# Mutating an antibody Fv against a truncated hemoglobin

The target is a group 1 truncated hemoglobin from Halobacteria, a compact member of the globin family. The site is largely helical, with a hydrophobic pocket, a polar helix face and an acidic loop.

Target sequence: MASQSIFERIGGRDAVDAVVSDFYDRVLDDPVLEPYFEATDMDQLRSHQAQFISAVAGGPVDYDGDDMQTAHEGMGITEDAFANVATHLEAALRENGVPDDDVEAILTEVAAMEDDIVEA

Starting Fv: VH: EVQLVESGGGLVQPGGSLRLSCAASGFDFEWYDMHWVRQAPGKGLEWVASIDGYSGSTSYADSVKGRFTISADTSKNTAYLQMNSLRAEDTAVYYCAREKQSLSLIPGNKHFLAYWGQGTLVTVSS VL: DIQMTQSPSSLSASVGDRVTITCRASQSIGNNLAWYQQKPGKAPKLLIYSASYLQSGVPSRFSGSRSGTDFTLTISSLQPEDFATYYCQQSNSLSGGLTFGQGTKVEIK

Structure prediction before any mutation:
């Protein structure tokens, strides 16, 4: 019997929906981040971030690590932008009742992606 | 293992209707974008329609807008293409495809079709 | 609408040849370009995604590159199993659509 994933433990899709909604409200209000999202509609934002959070939390989304670098190539994402995203994700997770250990696990996975996302 | 199986193709008269199904296994459809791509005999690939399994948002090629409707039933892990007012130029093999997963901090328009069914033939002929 | 123009429409080559297929986008699409291989009677197979990244399980003789709106698929040493039709495909449409090139048929001489 496999241990319960973070995704299952926090409430599955309903929990992901709540976190995603909170997260993107914060991102779109952030002047460092808002310009990166100007051409993207809200349905696309929700879908992609739901896939991301689900994958990182051990949910039913296949994660292909080589796709992370290619998804962000050419976007000019800075260290400051990445740090702000991580901050907003942490806040969204905590405000939506995700337990501290699960928040830390998710943020550890996100932090491990920095070199693939941030352009030198 | 990801598998996609199309069904519902056949012979139909011009002006008729047909519904195609794409049964998915090996993944939960609600987390992925799904696409219909068709190929007329001896011709190239033509994108037809897409559905976002999470949000339910749809998009259509101009050639089928108003006549075709893509939909999904997540409880059956199945996408559908309802084709109405069929014309001879709709004759094609219809493939369903699931895109490669997209993990991104900033969502992009990167829809690359990593998984394909084997297709179902639709023939529109009087 | 973004148009994808593929060239040549067909080519003949010998086993071992270097083969180059070009796709031009009608406007900037960044790296949002894929290449597919399709053999007769079969579904297409993804070869290259994001212009230059090799899909898992695809032989290393396949490569992709970009210069502006011009994209190139290269087969460094053509093998008998590479007889197929190749398609490029863009996905960087603000209207949410996908567009394929017209295809390039590669025939073994």
């Amino acid at each position: 019997m496999a241990s319960q994933s973070i995704f299952e433990r926090i409430g599955g899709r309903d929990a992901v929906d709540a976190v995603v909604s909170d997260f993107y409200d914060r991102v779109l209000d952030d002047p460092v981040l808002e310009p990166y999202f100007e051409a993207t509609d809200m349905d696309q934002l929700r879908s992609h971030q739901a896939q991301f959070i689900s994958a990182v939390a051990g949910g039913p989304v296949d994660y292909d690590g080589d796709d992370m670098q290619t998804a962000h190539e050419g976007m000019g994402i800075t260290e400051d932008a990445f740090a702000n995203v991580a901050t907003h994700l942490e806040a969204a997770l905590r405000e939506n009742g995700v337990p501290d250990d699960d928040v830390e696990a998710i943020l550890t996975e996100v932090a491990a992606m920095e070199d693939d996302i941030v352009e030198a | 293992e990801v598998q996609l199986v199309e069904s519902g193709g056949g012979l139909v008269q011009p002006g008729g209707s047909l519904r195609l199904s794409c049964a998915a296994s090996g993944f939960d459809f609600e987390w992925y974008d799904m696409h219909w791509v068709r190929q007329a005999p001896g011709k190239g690939l033509e994108w037809v329609a897409s559905i976002d399994g999470y949000s339910g948002s749809t998009s259509y090629a101009d050639s089928v807008k108003g006549r075709f409707t893509i939909s999904a039933d997540t409880s059956k892990n199945t996408a559908y293409l309802q084709m109405n007012s069929l014309r001879a130029e709709d004759t094609a093999v219809y493939y369903c495809a699931r895109e490669k997963q997209s993990l991104s901090l900033i969502p992009g328009n990167k829809h690359f079709l990593a998984y394909w069914g084997q297709g179902t033939l639709v023939t529109v002929s009087s | 609408d973004i148009q994808m123009t593929q060239s040549p429409s067909s080519l003949s080559a010998s086993v071992g040849d270097r083969v180059t297929i070009t796709c031009r986008a009608s406007q900037s699409i960044g790296n949002n370009l894929a290449w597919y291989q399709q053999k007769p009677g079969k579904a297409p197979k993804l070869l290259i995604y994001s212009a230059s990244y090799l899909q898992s399980g695809v032989p290393s003789r396949f490569s992709g590159s970009r210069s502006g709106t011009d994209f190139t698929l290269t087969i460094s040493s053509l093998q008998p199993e590479d007889f197929a039709t190749y398609y490029c495909q863009q996905s960087n449409s603000l209207s949410g659509g996908l567009t394929f090139g017209q295809g390039t048929k590669v025939e073994i001489k």

All structures here are computed, and every statement about binding is a prediction drawn from a modeled interface, not a measurement. Residues are numbered sequentially along each chain, not by an antibody scheme.

At the start, heavy-chain CDR-H3 lays L103, L105, I106 and P107 against target residues including F37, F52, I77 and V85. CDR-H1 and CDR-H2 reach target R13, S47 and D62, while light-chain Y49 and Y53 hydrogen-bond to target D66 and E73, respectively. This Fv is the current lead until a mutant improves on it.

## Heavy-chain N109G

N109G leaves predicted binding about the same. The CDR-H3 asparagine only grazes target Q44, and glycine makes no lasting contact, so this side chain seems to contribute little.

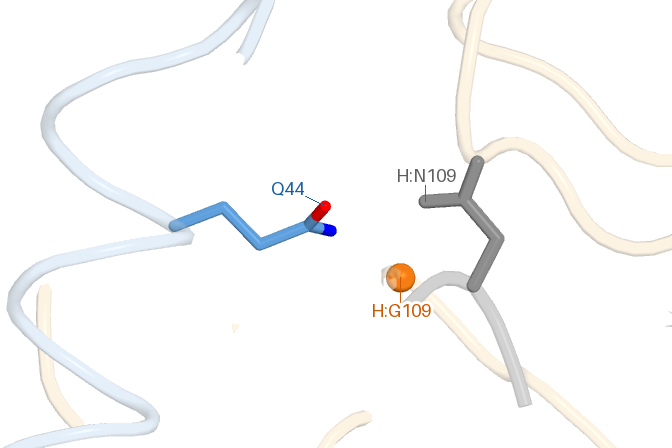
Heavy-chain N109G beside target Q44, with the old side chain in gray, the new in orange and target residues in blue. In every panel, a dashed line is a polar contact in that particular model; the text counts only contacts that most of the models share.

## Heavy-chain H111N

The H111N mutant is expected to be a weaker binder. Histidine, in CDR-H3, just brushes target Q44, whereas asparagine hydrogen-bonds to it and heavy-chain N109 also settles against it. These added contacts do not explain the decline.

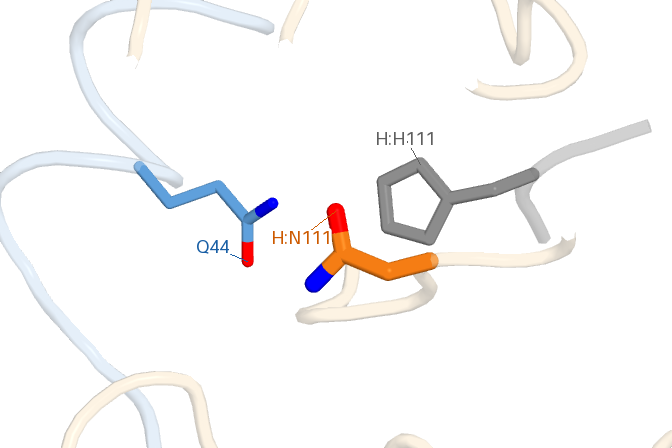
Heavy-chain H111N beside target Q44.

## Heavy-chain P107T

With P107T, the Fv is expected to bind about as well as before. Proline rests against target F37, L45 and H48; threonine meets target M75 instead. Heavy-chain I106 loses its backbone hydrogen bond to target H72, while light-chain S50 gains a hydrogen bond to target D66. The changes may roughly cancel.

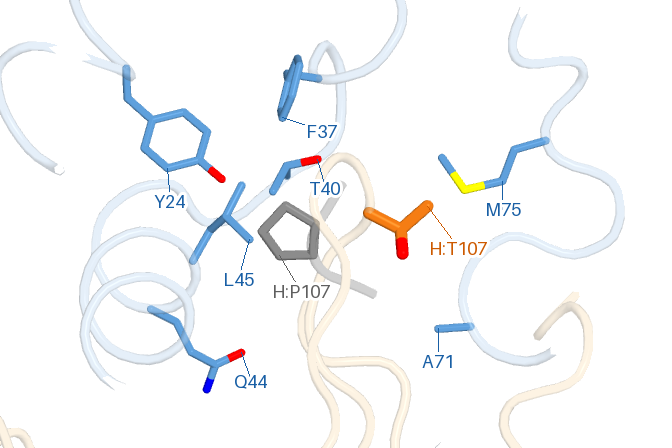
Heavy-chain P107T with target F37, L45 and M75.

## Heavy-chain P107I

A weaker binder is expected from P107I. Like threonine, isoleucine trades proline's contacts for target M75, so that exchange alone cannot explain the result. Its greater bulk may be harder to accommodate in this version of the loop.

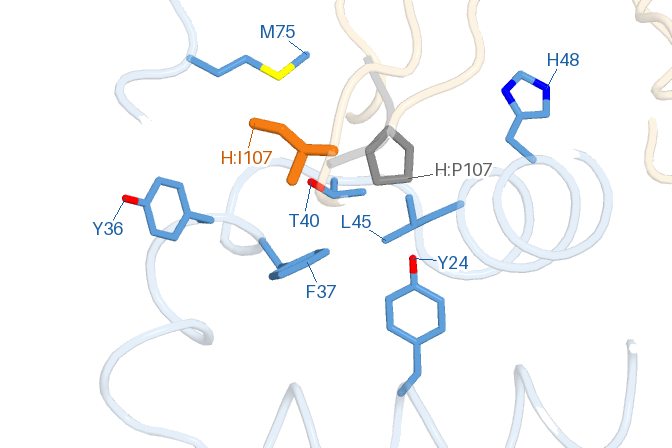
Heavy-chain P107I with target F37, L45, H48 and M75.

## Heavy-chain L105Q

L105Q is predicted to weaken binding. Leucine lies against the nonpolar target residues V85 and I117. Glutamine keeps the backbone hydrogen bond to target H72 but moves to target F52, and heavy-chain I106 loses its own bond to H72. Placing an amide in hydrophobic surroundings probably costs more than new contacts elsewhere repay.

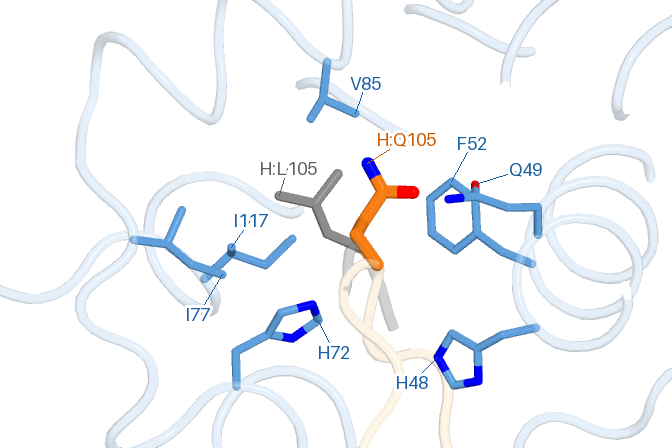
Heavy-chain L105Q with target F52, H72, V85 and I117.

## Heavy-chain I106F

The I106F mutant is expected to be a stronger binder and becomes the current lead. Isoleucine touches target Y36, F37, M75 and I77. Phenylalanine gives up M75 but extends to target L33, A81 and V85, suggesting that the ring fills the hydrophobic pocket more completely.

The loop also adjusts. Heavy-chain residues 105 and 106 lose their backbone hydrogen bonds to target H72, heavy-chain S104 bonds to it instead, and heavy-chain L105 gains contact with target F23 and Q49.

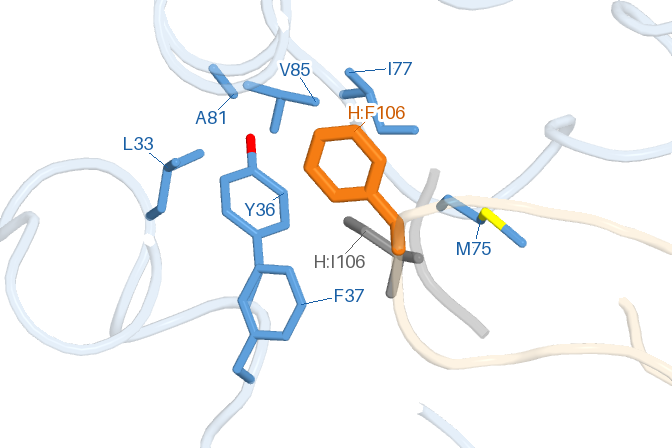
Heavy-chain I106F with target L33, Y36, F37, I77, A81 and V85.

## Heavy-chain H111R

Adding H111R gives a stronger predicted binder, making I106F+H111R the current lead. Histidine only skims target Q44 and H48, while arginine packs against Q44. In CDR-H1, heavy-chain D28 and W31 gain contact with target D62, although W31 leaves target F7 and S54. Arginine's reach, and perhaps its positive charge near an acidic target, may supply what asparagine did not.

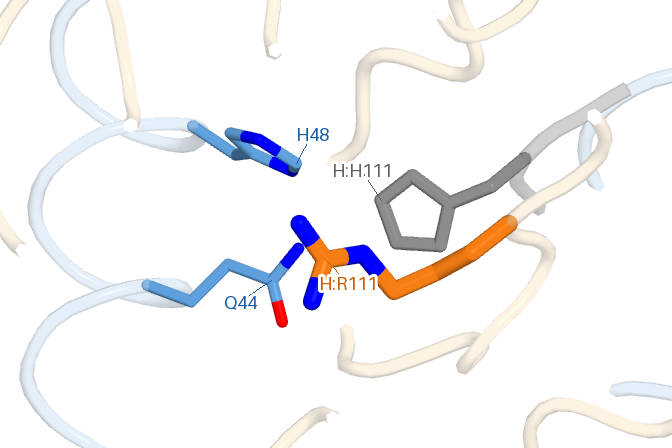
Heavy-chain H111R with target Q44 and H48.

## Heavy-chain D33N

D33N is expected to yield a weaker binder than the current lead. The CDR-H1 aspartate hydrogen-bonds to target Q44 and H48. Asparagine loses both bonds and only brushes target Q51, and the Fv shifts on the target. Because the two side chains are similar in size, the carboxylate itself probably matters.

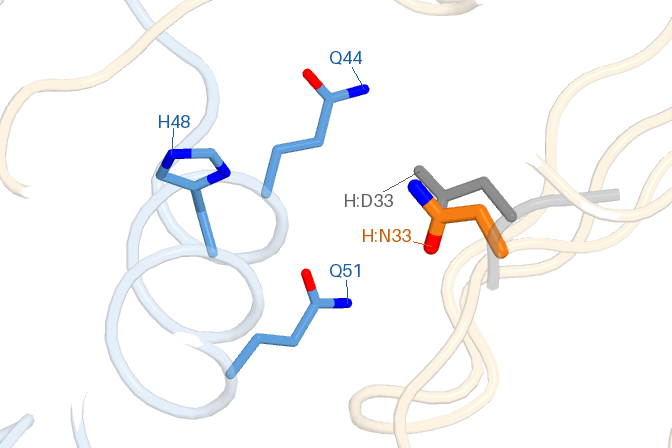
Heavy-chain D33N with target Q44, H48 and Q51.

## Heavy-chain Q101L

Predicted binding falls with Q101L. This CDR-H3 glutamine hydrogen-bonds to the backbone of target D62 and D64 and leans on target Y63. Leucine touches target V61 and D62, but its side chain cannot form hydrogen bonds, which likely makes it a poorer partner for this loop's backbone.

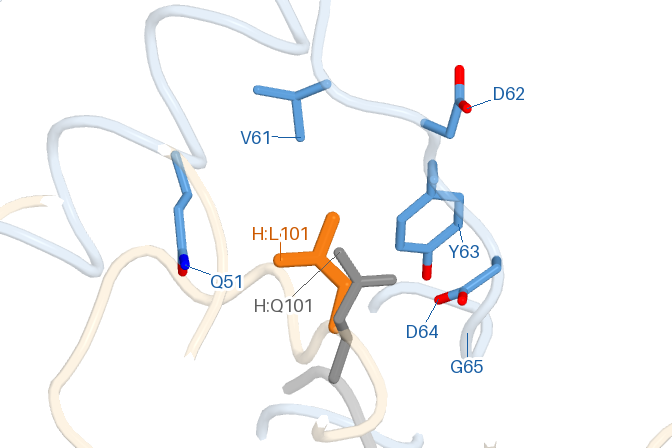
Heavy-chain Q101L with target V61, D62, Y63 and D64.

## Heavy-chain S102L

The S102L mutant is expected to be a comparable binder, and the current lead stays. Serine lightly touches target H48, Y63 and A71. Leucine rests against target D67 as the Fv repositions and heavy-chain W31 changes partners. The extra bulk appears to rearrange contacts without net benefit.

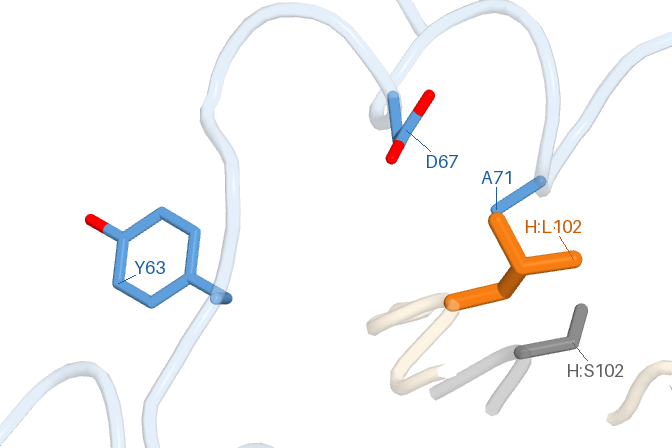
Heavy-chain S102L with target Y63, D67 and A71.

## Heavy-chain D52T

A much weaker binder is expected from D52T. The CDR-H2 aspartate hydrogen-bonds to target S47, whereas threonine merely sits against it. Heavy-chain W31 also loses its packing with target Q51 and D62. Threonine's shorter reach and lack of charge probably make it a poor replacement, despite its hydroxyl.

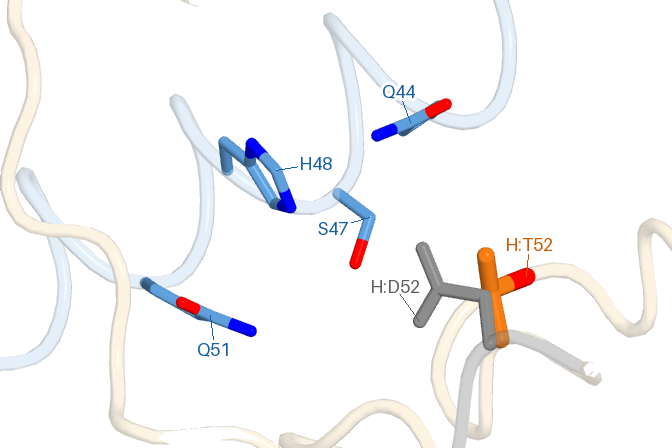
Heavy-chain D52T with target S47 and Q51.

## Heavy-chain D33W

The D33W mutant is expected to be a far weaker binder. Tryptophan lies against target Q44 and hydrogen-bonds to target S47, but aspartate's bonds to target Q44 and H48 disappear. Together with D33N, this suggests a need for a small acidic residue that a large ring cannot meet.

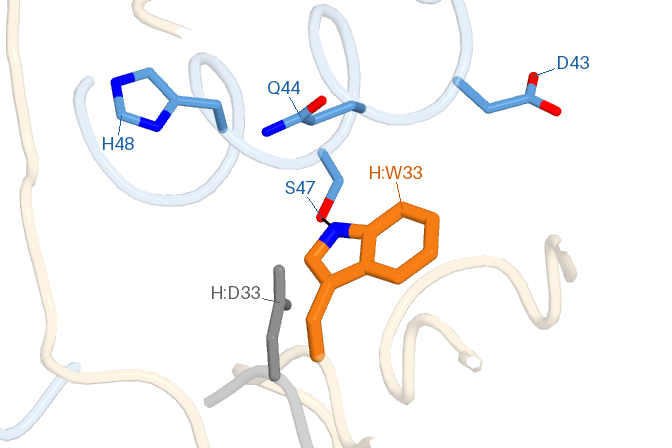
Heavy-chain D33W with target Q44, S47 and H48.

## Heavy-chain Y54F

Y54F lowers predicted affinity. In CDR-H2, phenylalanine preserves the backbone hydrogen bond to target R13 and the packing with target R13, S47 and A50. It loses the hydrogen bond to target D17 and contact with target Q51. The missing hydroxyl's bond to D17 is the likeliest cause.

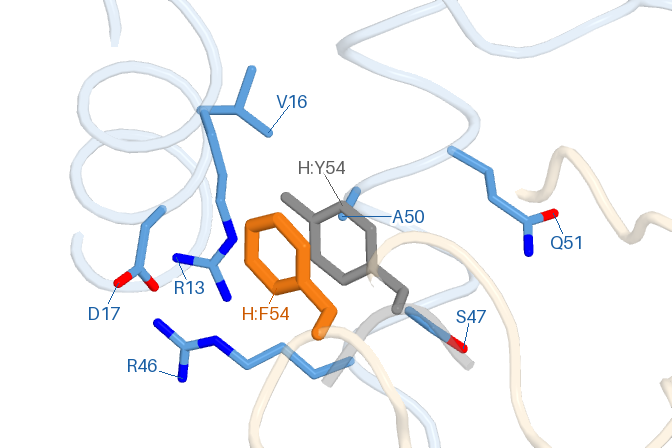
Heavy-chain Y54F with target R13, D17, S47, A50 and Q51.

## Heavy-chain Y32H

With Y32H, the Fv is expected to be a stronger binder, and the mutation joins the current lead. The CDR-H1 tyrosine hydrogen-bonds to target D62 and packs against both it and target D64. Histidine only grazes them, and heavy-chain Q101 loses its bond to the target D62 backbone. The contacts do not account for this improvement.

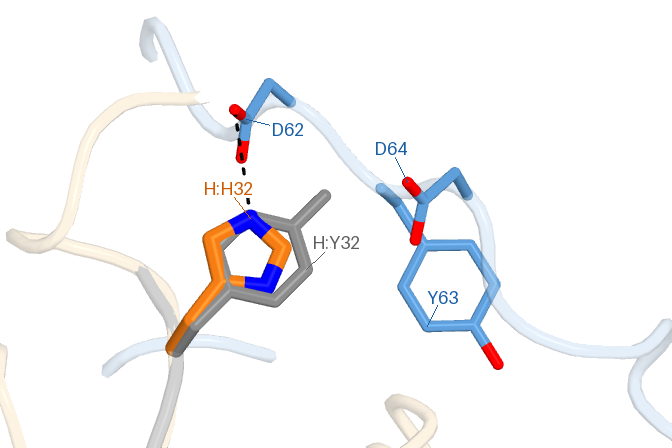
Heavy-chain Y32H with target D62, Y63 and D64.

## Heavy-chain P107I, revisited

On the current lead, P107I leaves expected binding essentially unchanged. Proline's contacts with target F37, T40 and L45 give way to isoleucine's with target A71, H72 and M75. Heavy-chain F106 loses target Y36, F37 and A81, but new hydrogen bonds may compensate: heavy-chain E99 to target Q44, and the heavy-chain S102 backbone to target H48. Proline is retained. The same mutation was unfavorable earlier, so its effect appears to depend on the surrounding sequence.

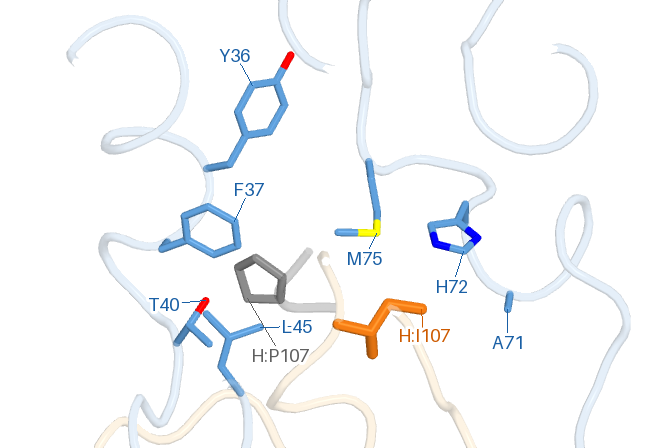
Heavy-chain P107I with target F37, T40, L45, A71, H72 and M75.

## The resulting design and its lessons

The best design carries heavy-chain I106F+H111R+Y32H. It is expected to be a much stronger binder than the starting Fv, and its interface is modeled with confidence.

Final Fv: VH: EVQLVESGGGLVQPGGSLRLSCAASGFDFEWHDMHWVRQAPGKGLEWVASIDGYSGSTSYADSVKGRFTISADTSKNTAYLQMNSLRAEDTAVYYCAREKQSLSLFPGNKRFLAYWGQGTLVTVSS VL: DIQMTQSPSSLSASVGDRVTITCRASQSIGNNLAWYQQKPGKAPKLLIYSASYLQSGVPSRFSGSRSGTDFTLTISSLQPEDFATYYCQQSNSLSGGLTFGQGTKVEIK

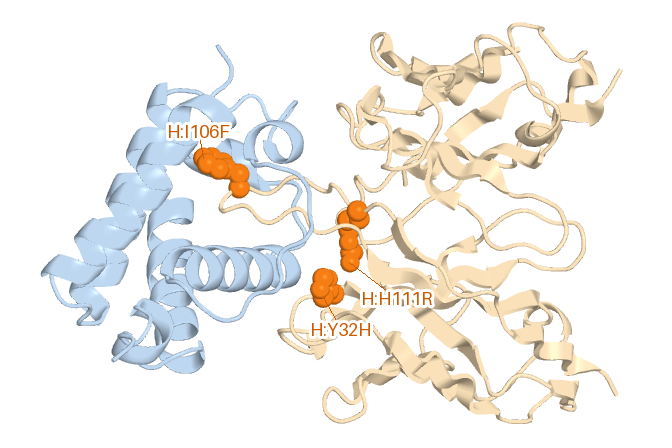
The final complex, with the target in pale blue, the Fv in pale orange and the side chains of heavy-chain I106F+H111R+Y32H as orange spheres.

The predictions favor a hydrophobic CDR-H3 tip in the pocket. Heavy-chain F106 sets an aromatic ring against target Y36, F37, I77 and V85, while heavy-chain L103 and L105 meet target F52.

Around the pocket, they favor specific polar partners: heavy-chain D33 for target H48, heavy-chain D52 for target S47, the heavy-chain Y54 hydroxyl for target D17, and the heavy-chain Q101 amide for the acidic loop's backbone. Arginine is preferred at heavy-chain 111 and, for unclear reasons, histidine at heavy-chain 32. Heavy-chain E30, R98 and K100 form modeled salt bridges with target R13, D64 and D66, respectively, though no mutant tests these or the light-chain contacts.

The substitutions tried at heavy-chain 102, 107 and 109 offer no predicted gain. The predictions argue against making heavy-chain 105 polar, removing the hydrogen-bonding groups at heavy-chain 54 and 101 and, above all, replacing the aspartates at heavy-chain 33 and 52.